# Reading a nanobody interface, edit by edit

The target is a pyridoxamine 5'-phosphate oxidase putative domain-containing protein: MDETPTARLGAGKYLLITSYRRNGTGVDTPVWVVADGDALGVWTVADSWKVKRIRNRSDVRIAPCDVRGNPLGEAVEATAEICDAATTARYRRLIARKYGLVGRLTLLGSRLRRGTEGTVGIRLTPKAARSA

The starting binder is a nanobody (VHH): EVKLVESGGGLVQPGGSLRLSCAASGRTFSTYYFGWYRQTPGKQRDLVAGINPESGAVYGDSVKGRFTISRDNTKNTVYLQMNSLKPEDTAVYYCAAARPRKRDIYEFDYWGQGTQVTVSS

Modelled complex:
């Protein structure tokens, strides 16, 4: 009521995304997270297994986590969308602001290794699930 | 595990130069991020400079153009060359290291004890 799922999940440093293989097996990936209005933003390598899984199956589970990926709170179901270049660029700027030096160094290193087109944003929209 | 030892601090006149060194122990030096932070009493640590494995560098706004960070993987040492020093650069300077975590997540886990830099005439 006072705190939406996106506010709770976006307040922390790390988000644990569970994306699913074709056979239904969940794969947990800790990521950096930024707020994006009613949704959450993630920036990642475009040619990565998590992106491939999300392109195949867009439903994911998300939870706050520590740097090692240990959950720190309740998971929620969400829909993942692969973002266009403009949204991805906006997420890069938000990452730089939120994560300071490590964020700026990581963005720079990624640009040097793979260029701007080698990374992509993921927009996560929590499903409006009601606890019964 | 990484241990970081800073050296090269001291007293210098305004306009002068000083070179800080950070000797790192550990086998994975070439994959780590390194940073220099500084702190004056009663304030939070300020970013001075950072360097990634690709030798890409980031600088705080107040030191851009005056300070240069570099790394020498063969000596496991990170340097901060400080030119055109000003009294406001007076601080304890800390070296920090961030190891790679899962994928692209980094966090500064390792810190040196710091070295004092004093800019005064």

The target site has a greasy helical face, including Leu101, Val102 and Leu105, bordered by Arg104 and Arg113. Beside it lie strands carrying Tyr14, Pro30 and Val31, and loops carrying Trp32 and Val67.

All structures and binding effects here are inferred by computation, not measured. Numbering is sequential along each chain, with no antibody scheme. Each trial edits the best binder so far, called the parent.

## CDR2 and its neighbours on the helical face

Q: If you try p.Gly56Phe + p.Asp104Val, what do you anticipate for binding?

A: A predicted decline, so the parent stays. Binder Gly56 in CDR2 grazes target Leu105, Leu108 and Leu112, while binder Asp104 in CDR3 grazes target Trp32, Val45, Thr106 and Arg113. The variant cannot be placed reliably, and neither edit can be blamed alone.

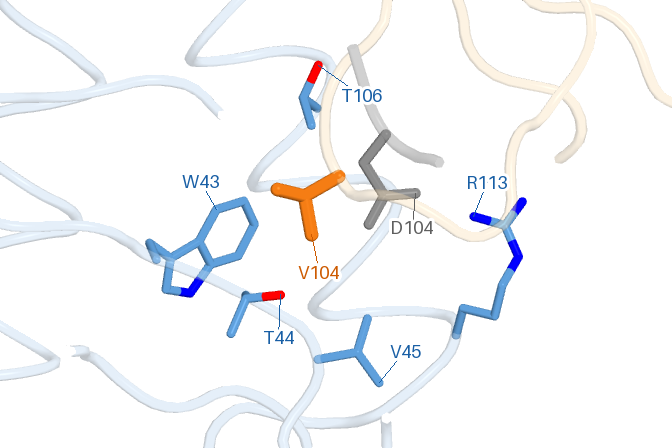
The p.Asp104Val edit, with the old side chain gray, the new one orange, and target Trp43, Thr44, Val45, Thr106 and Arg113 blue. The close-ups each come from a single predicted structure, whose polar contacts are dashed; some don't hold up in repeat predictions, and the text doesn't count them.

Q: Can you tell whether p.Asn52Phe damages the interface?

A: Yes, predicted binding suffers, and the edit is dropped. Binder Asn52 in CDR2 rests against target Leu105 and hydrogen-bonds to its backbone. The variant's pose is uncertain, but phenylalanine cannot make that bond and may be too bulky here.

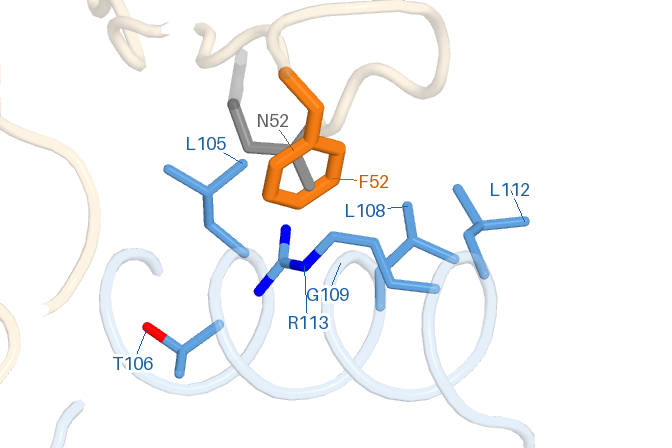
The p.Asn52Phe edit with target Leu105, Leu108, Gly109 and Leu112.

Q: Would p.Gly50Ile strengthen the binder's grip?

A: No, the modelled grip is far weaker, and the parent stays. Binder Gly50 in CDR2 brushes target Leu101 and Leu105. Isoleucine might seem a good partner for leucines, yet no dependable pose emerges. Glycine may be what lets the surfaces approach closely.

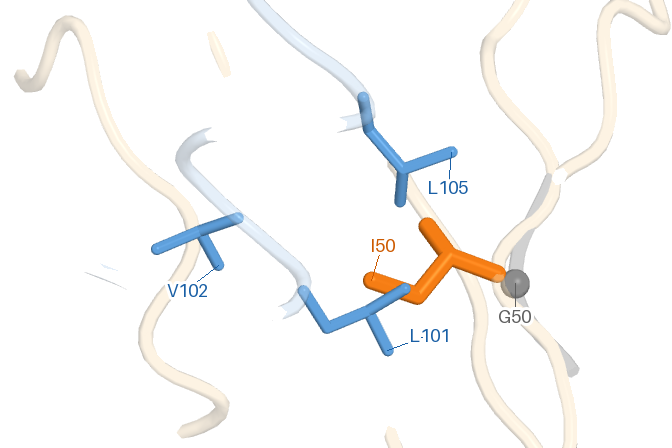
The p.Gly50Ile variant laid onto the parent's pose, with target Leu101, Val102 and Leu105.

## The CDR loops across the site

Q: What outcome do you expect from p.Arg101Leu + p.Lys102Asn?

A: Essentially no predicted change, and neither CDR3 edit is kept. Leucine at binder position 101 preserves arginine's contact with target Val67 and removes a positive charge near target Arg68. Binder Lys102 lies against target Pro30, which asparagine only skims. The effects may cancel, or both may be small.

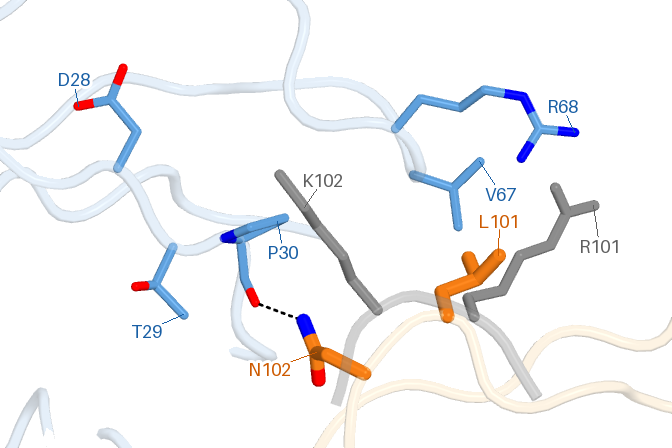
The p.Arg101Leu + p.Lys102Asn edits with target Pro30, Val67 and Arg68.

Q: Does p.Tyr33Leu + p.Glu54Gly harm the interface?

A: Yes, binding is predicted to suffer, so the parent stays. In CDR1, binder Leu33 still meets target Leu105 but loses tyrosine's packing and hydrogen bonds with target Thr106. In CDR2, removing binder Glu54 forfeits contact with target Leu112 and a salt bridge to target Arg113. Either edit could be responsible.

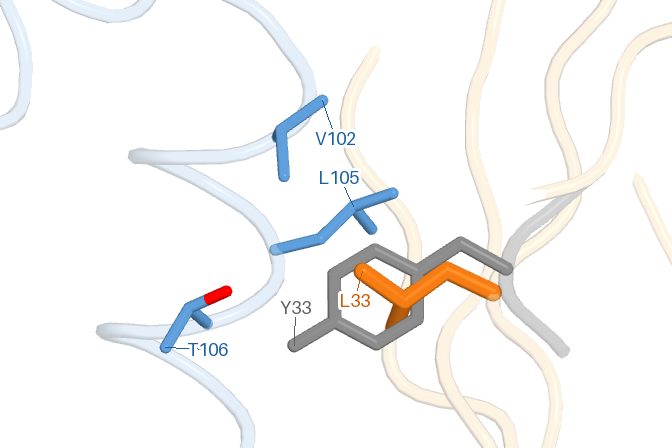
The p.Tyr33Leu edit with target Val102, Leu105 and Thr106.

Q: Would p.Phe108Glu tighten the hold on the target?

A: No, the predicted hold weakens greatly, and the edit is discarded. Binder Phe108 in CDR3 presses against target Leu101 and Val102. The variant has no trustworthy pose, plausibly because burying a charge against hydrocarbon strips away its water without supplying a polar partner.

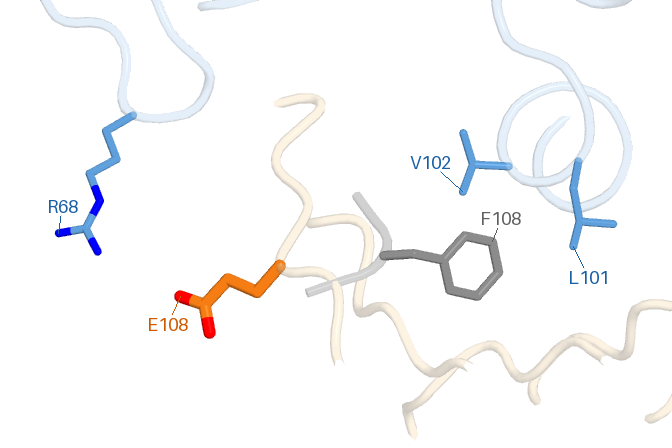
The p.Phe108Glu variant laid onto the parent's pose, with target Arg68, Leu101 and Val102.

Q: If you try p.Gly50Ala, how should binding respond?

A: With a predicted decline, so glycine stays. The setback is milder than with isoleucine, but this variant also lacks a reliable placement. That ordering suggests a tight space beside target Leu101 and Leu105, where even a methyl group intrudes.

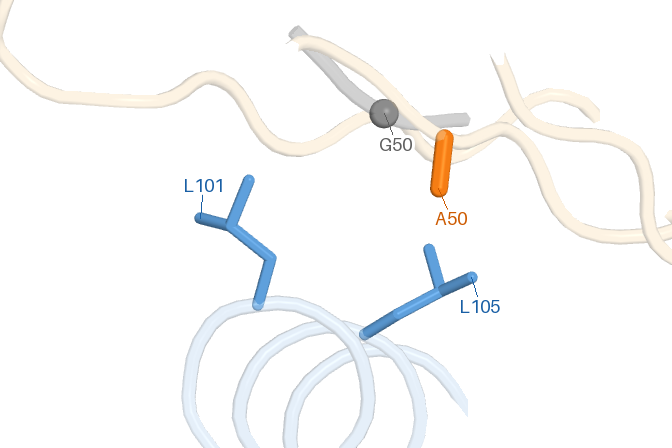
The p.Gly50Ala edit with target Leu101 and Leu105.

Q: Can you say whether p.Ile105Phe damages the interface?

A: No, it benefits predicted binding, and this variant becomes the parent. Binder Ile105 in CDR3 contacts target Tyr14, Pro30 and Val31. Phenylalanine keeps these and reaches target Trp32, suggesting that a broad ring better covers this partly aromatic patch. Elsewhere, binder Arg103 gains a hydrogen bond to the target's Val67 backbone, and binder Tyr106 meets target Leu105.

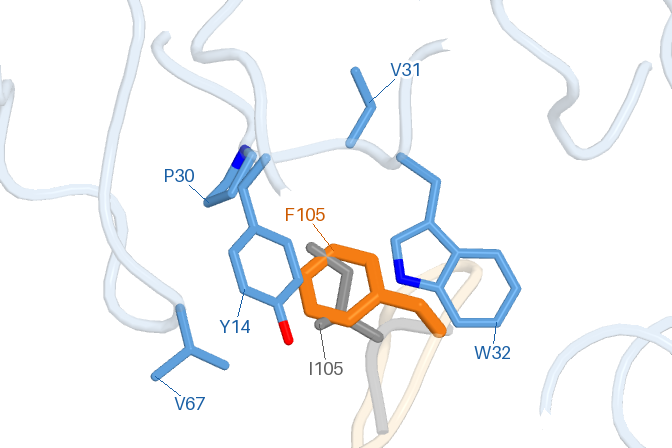
The p.Ile105Phe edit with target Tyr14, Pro30, Val31, Trp32 and Val67.

Q: Would p.Tyr33Leu alone strengthen the grip?

A: No, computed binding stays roughly level, and tyrosine is retained. Both side chains contact target Leu105, but leucine loses the hydrogen bond that tyrosine now makes to target Arg113. The contacts just gained by binder Arg103 and Tyr106 vanish too, as does binder Asp104's bond to the target's Val45 backbone. The contacts do not explain this tolerance. It hints that p.Glu54Gly drives the earlier pair's decline, although the parents differ.

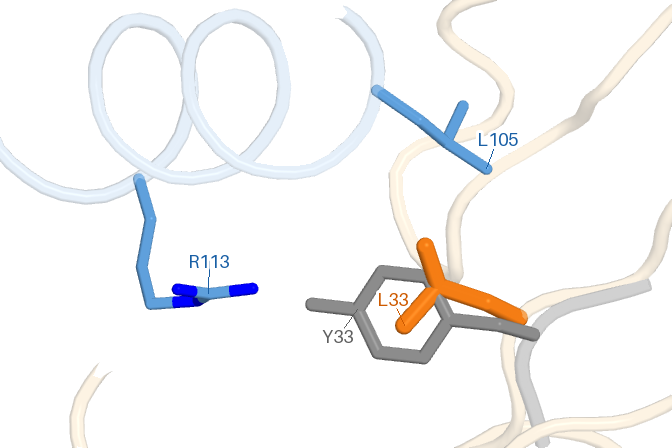
The p.Tyr33Leu edit with target Leu105 and Arg113.

## The end of CDR2

Q: What do you anticipate from p.Tyr59Pro?

A: A decline in modelled binding, so the parent stays. The backbone of binder Tyr59 hydrogen-bonds to target Arg104, whereas proline only grazes target Leu101 and Arg104. Proline restricts backbone shape, which may explain the lost bond. A new salt bridge from binder Asp61 to target Arg104 apparently cannot compensate.

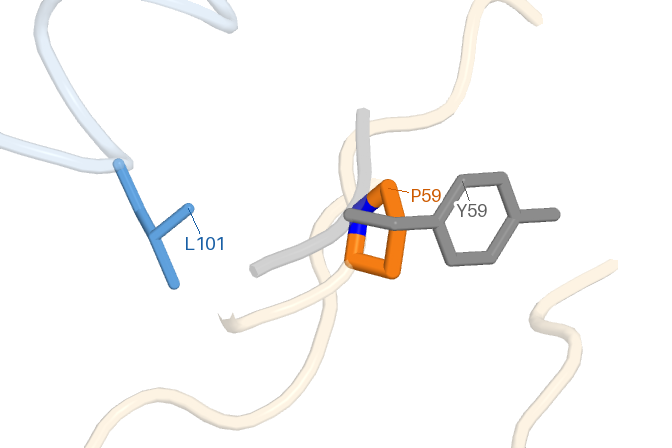
The p.Tyr59Pro edit with target Leu101.

Q: Does p.Tyr59Arg damage the interface?

A: No, binding is expected to hold, though the edit is not kept. Arginine preserves the backbone hydrogen bond to target Arg104. Taken with the proline result, this suggests that the main chain matters more here than the side chain.

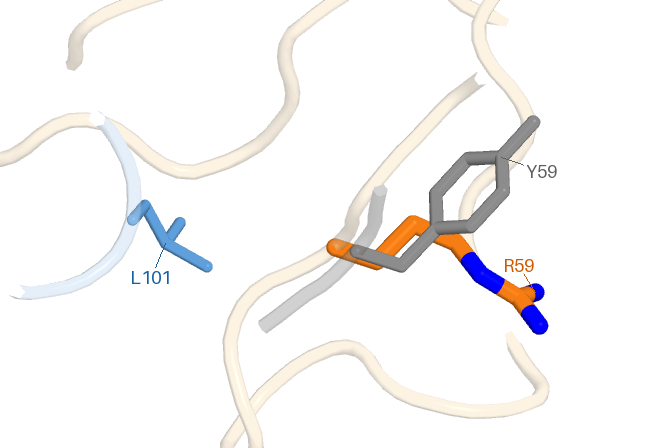
The p.Tyr59Arg edit with target Leu101.

## CDR3 and CDR2 against helix, strands and loops

Q: Would p.Tyr106Leu give a firmer grip?

A: Yes, predicted binding strengthens, and the edit is carried forward. Either side chain at this CDR3 position contacts target Val102, Leu105 and Thr106. Binder Phe105 gains contact with target Val67, while binder Glu107 loses its salt bridge to target Lys13. The smaller, nonpolar leucine may let the loop settle better, though the contacts give no clear reason.

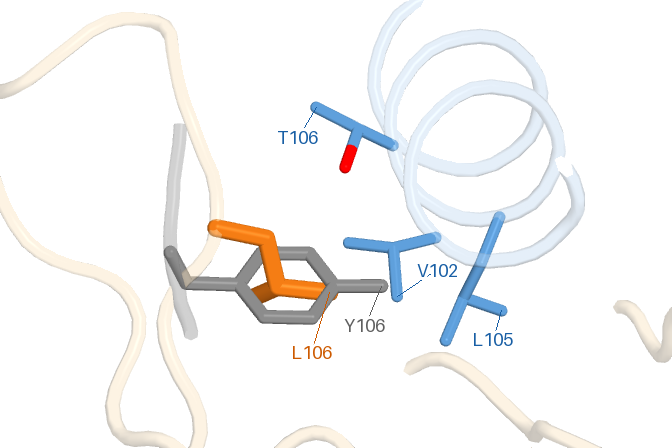
The p.Tyr106Leu edit with target Val102, Leu105 and Thr106.

Q: If you try p.Glu107Ser, what outcome do you expect?

A: Essentially no change in predicted binding, so the parent stays. Binder Glu107 in CDR3 leans on target Val67, which serine scarcely reaches, and binder Arg103 picks up contact with target Pro30. The glutamate appears dispensable.

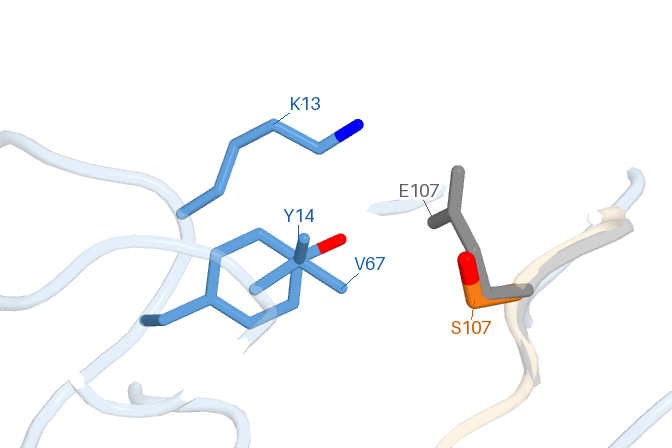
The p.Glu107Ser edit with target Lys13, Tyr14 and Val67.

Q: Can you tell whether p.Asn52Thr harms the interface?

A: No, modelled binding benefits, and this becomes the parent. Binder Asn52 now sits against target Gly109, and threonine extends the contact to target Leu108. Its compact, branched side chain may fit a stretch of helix too cramped for phenylalanine. The gain comes despite binder Leu106 losing contact with target Val102.

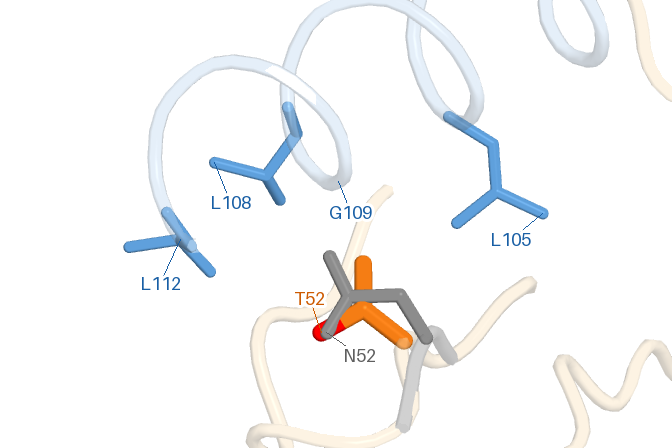
The p.Asn52Thr edit with target Leu105, Leu108, Gly109 and Leu112.

Q: Would p.Arg103Gly + p.Glu107Ser strengthen the grip?

A: Yes, the predicted grip strengthens, and both edits are kept. Binder Arg103 contacts target Pro30 and hydrogen-bonds to the Val67 backbone, whereas glycine lightly skims target residues 29 to 31, Trp43, Thr44 and Lys50. Serine only brushes target Tyr14 and Val67, giving up glutamate's hydrogen bond and packing.

Meanwhile, the backbone of binder Lys102 gains a hydrogen bond to target Lys50 and binder Asp104 settles against target Val45, although binder Arg101 approaches the like-charged target Arg68. Smaller residues may let CDR3 reseat itself. Serine alone is neutral in an earlier parent, but glycine is never tested alone, so the credit stays with the pair.

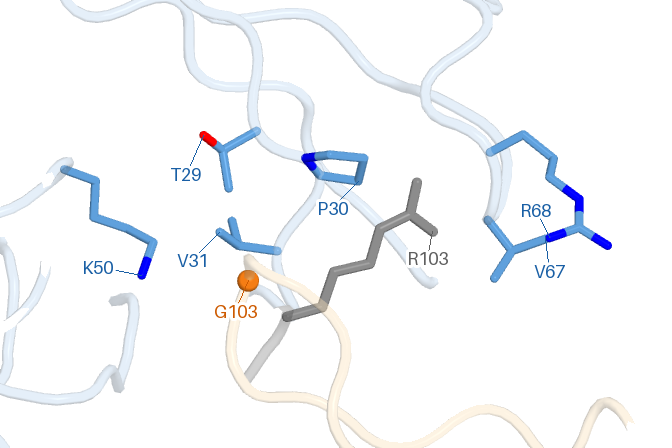
The p.Arg103Gly edit with target Thr29, Pro30, Val31, Lys50 and Val67.

## The whole interface

The best design carries p.Asn52Thr + p.Arg103Gly + p.Ile105Phe + p.Tyr106Leu + p.Glu107Ser and is predicted to bind far better than the start.

Its sequence is: EVKLVESGGGLVQPGGSLRLSCAASGRTFSTYYFGWYRQTPGKQRDLVAGITPESGAVYGDSVKGRFTISRDNTKNTVYLQMNSLKPEDTAVYYCAAARPRKGDFLSFDYWGQGTQVTVSS

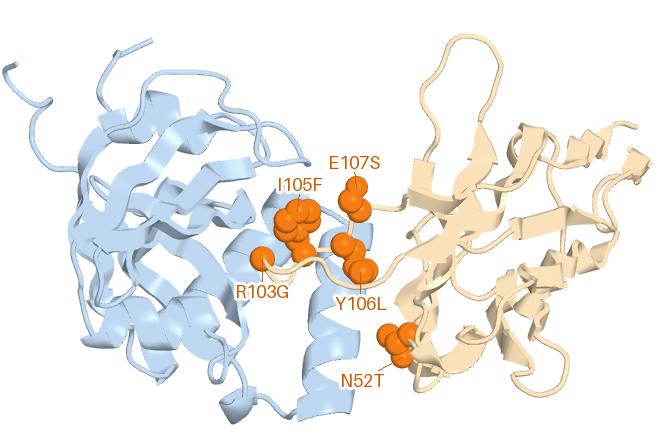
The final complex, with the target pale blue, the binder pale orange, and side chains that differ from the start as orange spheres.

On the helical face, the predictions favor close hydrophobic packing. Binder Tyr33, Leu47, Val58, Leu106 and Phe108 cover the surface around target Leu101, Val102 and Leu105. Glycine is preferred at binder position 50, and compact threonine at 52. On the neighbouring strands and loops, they favor an aromatic ring at binder position 105, with small residues together at 103 and 107.

Polar contacts border this core in the model. Binder Glu54 pairs with target Arg113, while binder Asp104 pairs with target Lys50 and hydrogen-bonds to target Thr44 and Val45. Acidic side chains therefore look suitable, although neither position is tested alone. The predictions argue against enlarging binder Gly50, or giving the binder a bulky ring at 52, proline at 59 or a negative charge at 108.